Scientist: The target is MobC from Enterobacterales: MCLNHGTIKISLWGITSDGLAVVLTLDDKIFPARFEPSKITGWTLEHHLDNQAARLILEKKGASGWINGDRASFLSQFQVKHRPDGLLTLPDGNVIAIETERRLKTRARYQSIIASHLLARTRKQWIYVFYVVPDPQKKRALELLFDSIRHVIINHQHIQLEARHRNVFRIYTLAELERIELENYS

The starting binder is an antibody Fv: VH: EVQLVESGGGLVQPGRSLRLSCTASGFTIRDHWMSWVRQAPGKGLEWVAEITHELGIDHTEYAESVKGRFTISRDDSKSIVYLQMNSLRTEDTALYYCTRDNWLYRDSSSSSSDYEAVWGKGTTVTVSS VL: DIQMTQSPSSVSASVGDRVTITCRASQSVLFGLNWYQQKPGKAPKLLIYAASNLYSGVPSRFSGSGSGTDFTLTISSLQPEDFASYFCQQERFAPYTFGGGTKVEME

Where do they meet?

Colleague: Every structure and binding outcome here is computed, and none is measured. H: and L: mark the antibody's heavy and light chains, target residues have no prefix, and numbering runs sequentially along each chain. The site centres on Thr122 and Lys124. The heavy chain also covers a hydrophobic patch of Leu118, Leu119, Ile154 and Ile159, while the light chain reaches Thr89, Gly93 and Gln125.

Scientist: Call the best design so far the template. Following H:Trp33Tyr, how does binding compare with the start?

Colleague: It is predicted to be far better, so this mutant becomes the template. At this CDR-H1 position, either ring rests against Thr122 and Lys124 and hydrogen-bonds to the Thr122 backbone. The smaller tyrosine may fit more comfortably, but the contacts alone don't explain the gain.

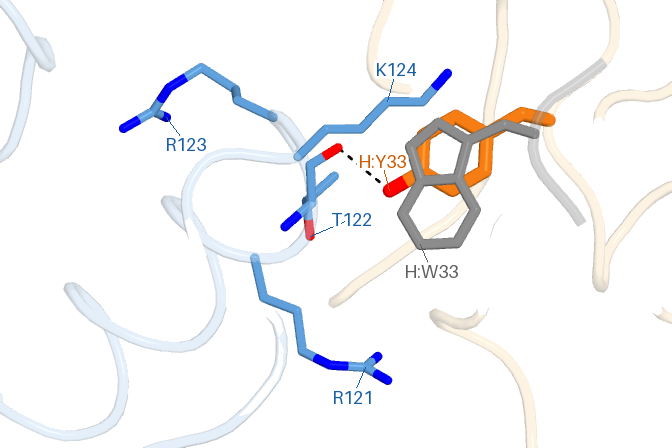
H:Trp33Tyr, with the old side chain gray, the new one orange, and target residues Arg121 to Lys124 blue. In every panel, a dashed line is a polar contact in that particular model; the text goes by what most predictions agree on, which may be fewer bonds.

Scientist: After H:Ser108Arg, does binding go down?

Colleague: No, predicted binding goes up, and the edit is kept. This CDR-H3 serine has no lasting contact with the target. Arginine forms a salt bridge with Asp92, hydrogen-bonds to the Glu183 backbone and lies against Tyr185 and Ser186, while its own backbone bonds to Tyr128. H:Arg106 also gains contact with Ile127. Length and positive charge probably let it engage a surface that serine cannot.

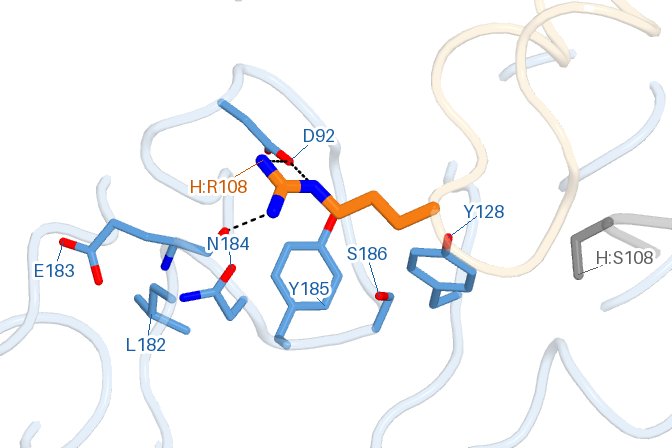
H:Ser108Arg with Asp92, Tyr128, Glu183, Tyr185 and Ser186, the old binder overlaid on the new pose.

Scientist: True or false: H:Arg106Lys would outperform the template.

Colleague: False, it is expected to underperform, so arginine stays. In CDR-H3, H:Arg106 lies against Asn94 and Ile127, and its backbone hydrogen-bonds to Asn94. Lysine only grazes Ser186, and both H:Asp107 and H:Arg108 lose interactions with Tyr128. Since the charge is unchanged, the cost may come from how the loop sits.

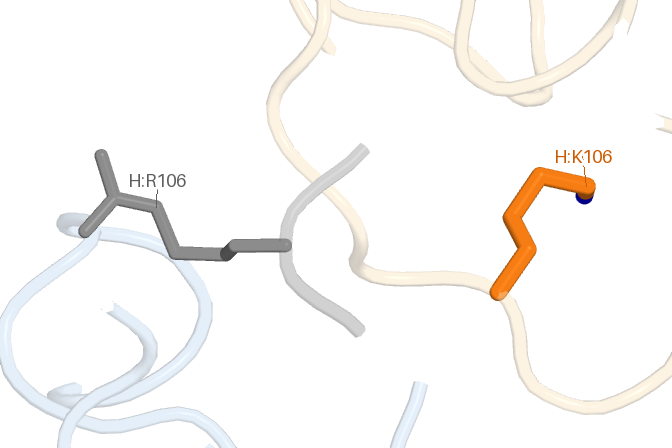
H:Arg106Lys, the old binder overlaid on the new pose, with no target residue near enough to draw.

Scientist: After H:Tyr33Asp, does the binder attach better than before?

Colleague: No, it is predicted to attach far less well, and tyrosine stays. The mutant cannot be placed reliably on the target, so its contacts are unknown. Aspartate is probably too short to replace the ring against Thr122 and Lys124, even with that positive lysine nearby.

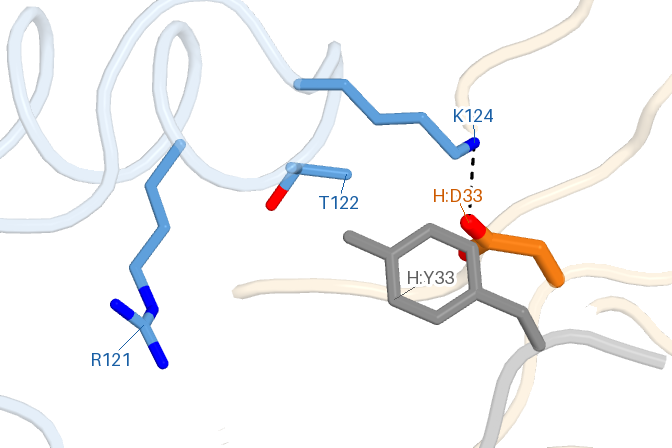
H:Tyr33Asp with Arg121, Thr122 and Lys124.

Scientist: Following H:Asp107Tyr, how does the mutant compare with the template?

Colleague: Its modelled binding is worse, so the edit is dropped. This CDR-H3 aspartate makes a salt bridge with Arg121 and a hydrogen bond to Tyr128. Tyrosine hydrogen-bonds to Arg121 and touches Ile127, but gives up the charge pairing and the Tyr128 contact. H:Arg108 also loses interactions with Tyr128 and Tyr185. A compact acid seems to suit this spot better.

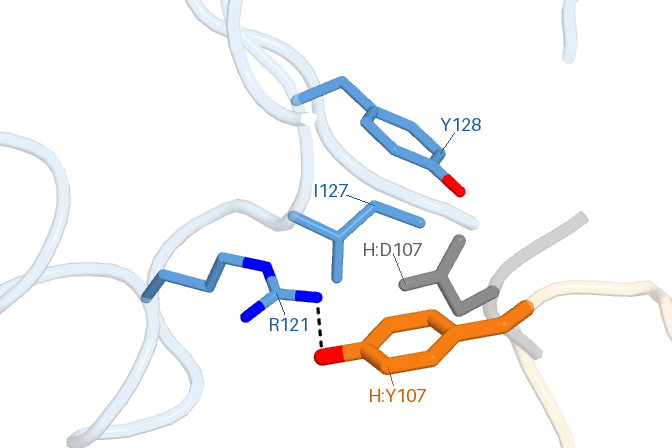
H:Asp107Tyr with Arg121, Ile127 and Tyr128.

Scientist: Does binding drop after L:Leu30Asn?

Colleague: No, it is predicted to stay level, and the template is unchanged. The CDR-L1 leucine only brushes Thr89 and Val95. Asparagine adds a hydrogen bond to Thr89, while H:Arg108 loses contact with Ser186. The new bond may do little more than replace one with water.

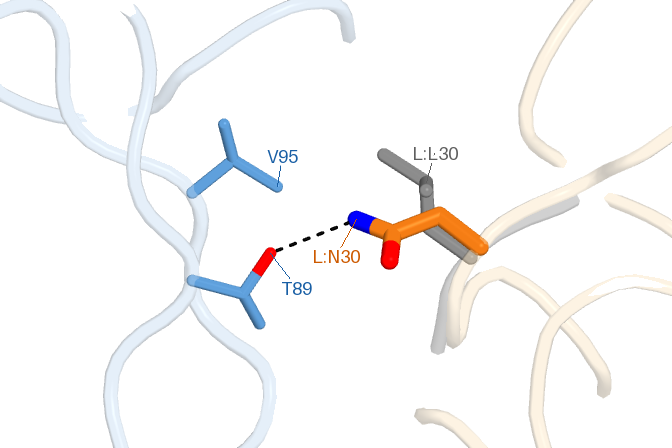
L:Leu30Asn with Thr89 and Val95.

Scientist: True or false: H:Leu104Asn would beat the template.

Colleague: False, the two are predicted to tie, so leucine remains. It skims Arg121 from CDR-H3, whereas asparagine hydrogen-bonds to that residue, and H:Arg108 again loses Ser186. Arg121 already pairs with H:Asp107, so another polar partner may add little.

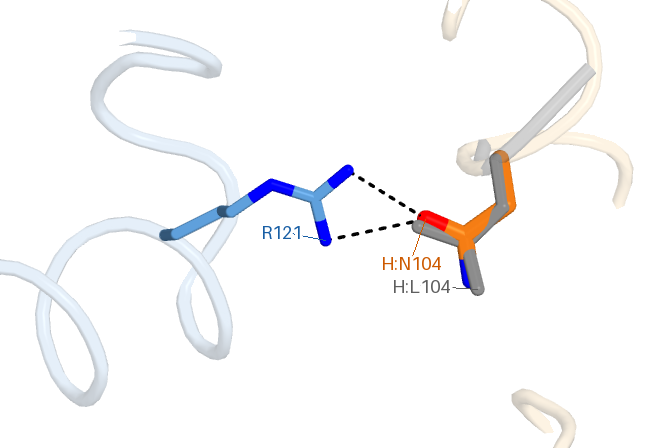
H:Leu104Asn with Arg121.

Scientist: Does the binder attach better with L:Phe31Thr?

Colleague: Yes, it is computed to attach better, and the edit joins the template. In CDR-L1, threonine keeps phenylalanine's contacts with Thr89 and Gly93 and adds a hydrogen bond to the Gly93 backbone. L:Leu30 now settles against Val95, and H:Trp103 bonds to the Arg121 backbone. A small hydroxyl-bearing side chain plausibly suits the accessible backbone of a glycine.

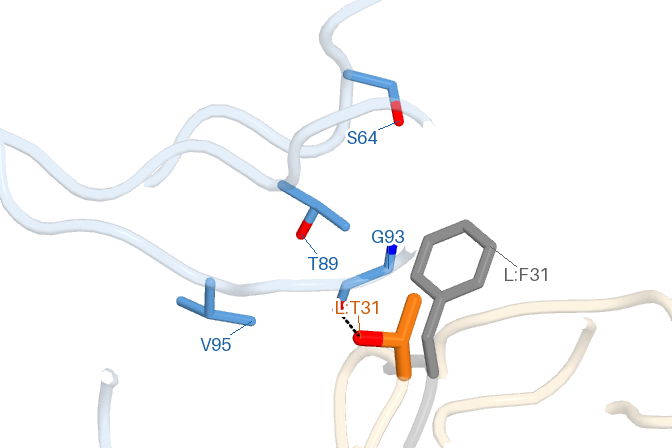
L:Phe31Thr with Ser64, Thr89, Gly93 and Val95.

Scientist: How does H:Leu55Arg compare with that template?

Colleague: Predicted binding is far worse, so leucine is retained. From CDR-H2 it nestles among Leu118, Leu119, Ile154, Ile159 and His165. With arginine, no dependable arrangement of the complex emerges. The likely problem is forcing a long, charged side chain into a mostly hydrophobic patch.

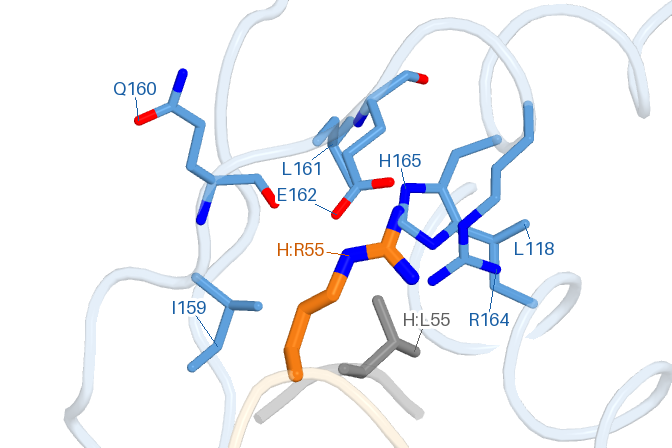
H:Leu55Arg with Leu118, Ile159, Arg164 and His165, the mutant overlaid on the earlier pose.

Scientist: After H:Ser109Glu, does binding fall?

Colleague: No, it holds level in the prediction, and serine stays. This CDR-H3 residue makes only glancing contact with Tyr128, Asn167 and Arg170. Glutamate gains a salt bridge with Arg170, but H:Arg106 stops resting against Asn94. The gain and loss may cancel.

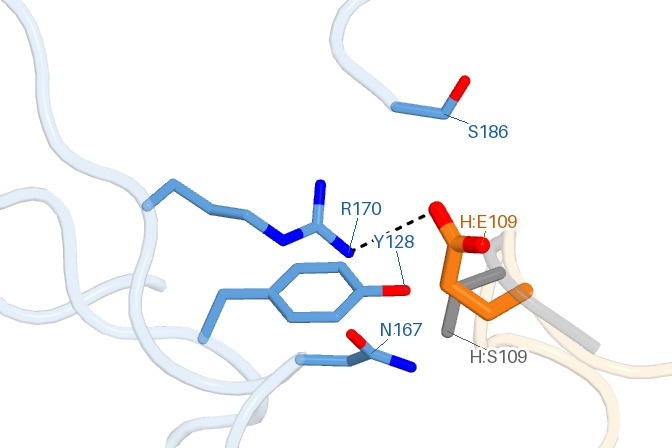
H:Ser109Glu with Tyr128, Asn167, Arg170 and Ser186.

Scientist: True or false: L:Arg92Lys would outperform the template.

Colleague: False, a tie is expected, so arginine remains. Both residues hydrogen-bond from CDR-L3 to the backbones of Lys124 and Gln125 and lie along Gln125. Lysine loses the Val95 contact but bonds to Gln125 through its own backbone. Either long, positive hydrogen-bond donor appears to serve.

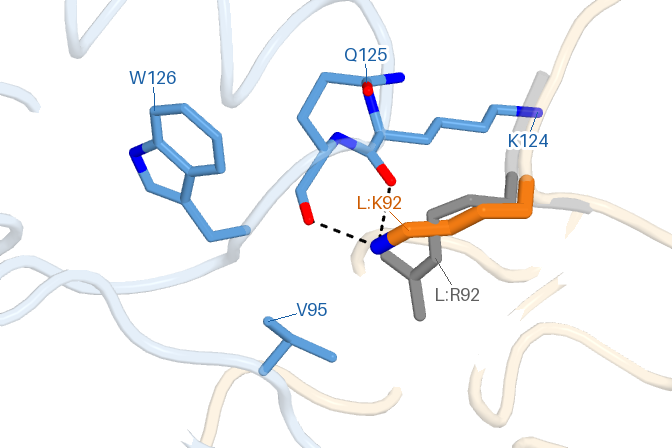
L:Arg92Lys with Val95, Lys124, Gln125 and Trp126.

Scientist: With H:Arg106Gln, does the binder attach better?

Colleague: No, it is modelled to attach about as before, and the edit is left out. Glutamine loses the close fit against Asn94 and Ile127, but keeps the backbone hydrogen bond to Asn94 and adds one from its side chain. Lysine loses that backbone bond and fares worse, which suggests that holding Asn94 matters more than charge.

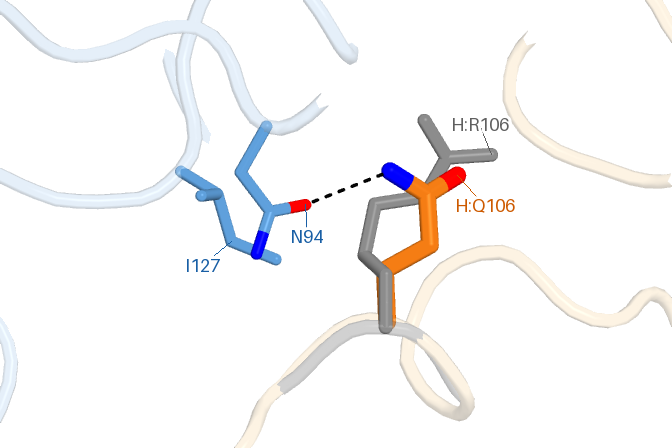
H:Arg106Gln with Asn94 and Ile127.

Scientist: Following L:Arg92Asp, how does binding compare?

Colleague: It is predicted to be far worse, so the template stands. The binder adopts a different pose, where aspartate touches Arg107 and bonds to its backbone, leaving Lys124 and Gln125. A short acid cannot donate hydrogen bonds to backbone carbonyls as arginine and lysine can, which may explain the shift.

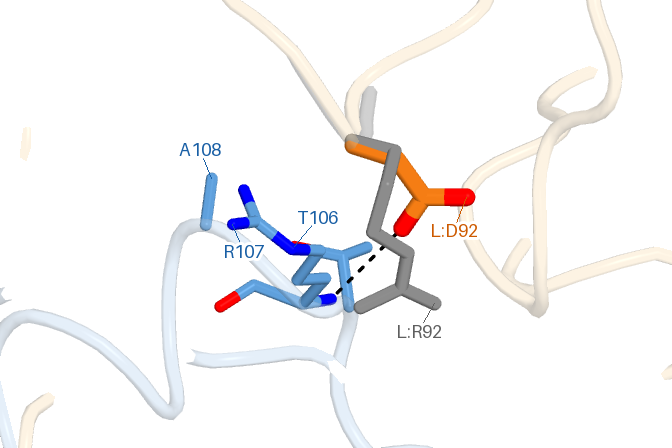
L:Arg92Asp with Thr106, Arg107 and Ala108, the old binder overlaid on the new pose.

Scientist: Does binding go down with H:Thr52Leu?

Colleague: No, computed binding stays level, and threonine is kept. It hardly reaches Thr122 from CDR-H2, while leucine makes fuller contact. H:Tyr33, H:Glu54 and H:His59 already surround Thr122, so the extra bulk may be redundant.

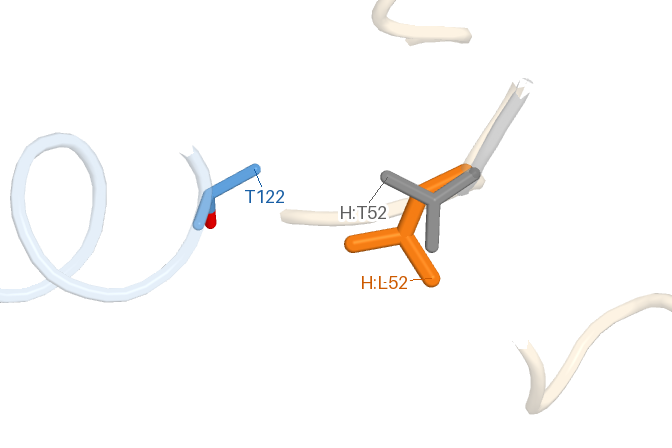
H:Thr52Leu with Thr122.

Scientist: True or false: L:Tyr96Gln would bind better than the template.

Colleague: False, the prediction is a tie, so tyrosine stays. Its ring in CDR-L3 leans on Lys124, which glutamine scarcely meets. L:Glu91 also loses its contact and salt bridge with Lys124. The contacts don't explain why these losses cost so little.

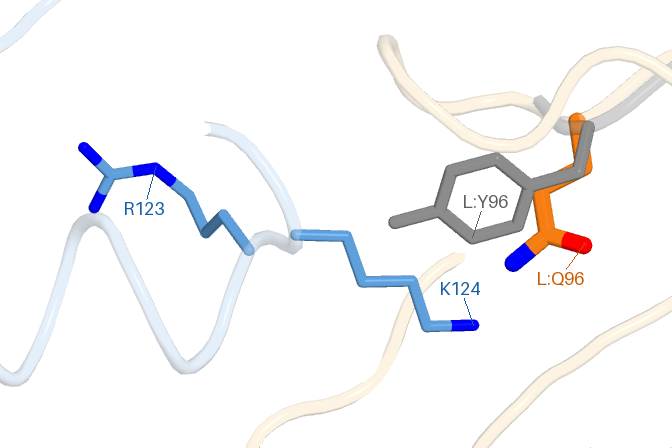
L:Tyr96Gln with Arg123 and Lys124.

Scientist: Which design ranks best overall?

Colleague: The one carrying H:Trp33Tyr, H:Ser108Arg and L:Phe31Thr, predicted to bind far better than the start: VH: EVQLVESGGGLVQPGRSLRLSCTASGFTIRDHYMSWVRQAPGKGLEWVAEITHELGIDHTEYAESVKGRFTISRDDSKSIVYLQMNSLRTEDTALYYCTRDNWLYRDRSSSSSDYEAVWGKGTTVTVSS VL: DIQMTQSPSSVSASVGDRVTITCRASQSVLTGLNWYQQKPGKAPKLLIYAASNLYSGVPSRFSGSGSGTDFTLTISSLQPEDFASYFCQQERFAPYTFGGGTKVEME

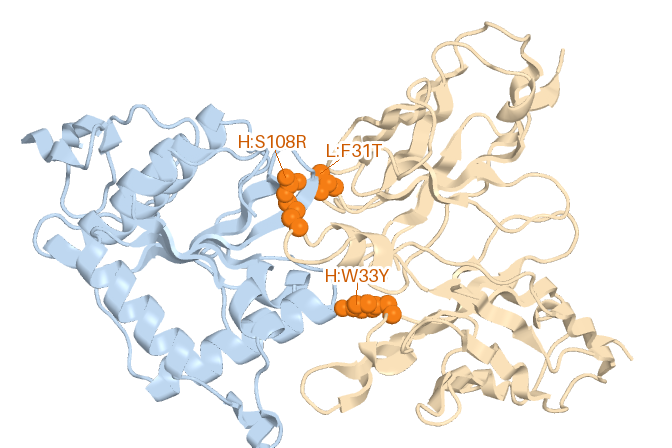
The final complex, with the target pale blue, the binder pale orange, and side chains that differ from the start as orange spheres.

Scientist: What does this target want from a binder?

Colleague: The predictions favor tyrosine at H:33 against Thr122 and Lys124, hydrophobic leucine at H:55 in the patch around Leu118, and arginine or lysine at L:92 for the backbone of Lys124 and Gln125. In CDR-H3, they favor arginine or glutamine at H:106 to hold Asn94, aspartate at H:107 for Arg121 and Tyr128, and arginine at H:108 to reach Asp92. At L:31, threonine suits the Gly93 backbone.

They argue most strongly against aspartate at H:33 or L:92 and arginine at H:55, and also against lysine at H:106 and tyrosine at H:107. Added contacts at L:30, H:52, H:104 and H:109 leave predicted binding about the same, so judge a new contact by what happens across the whole interface.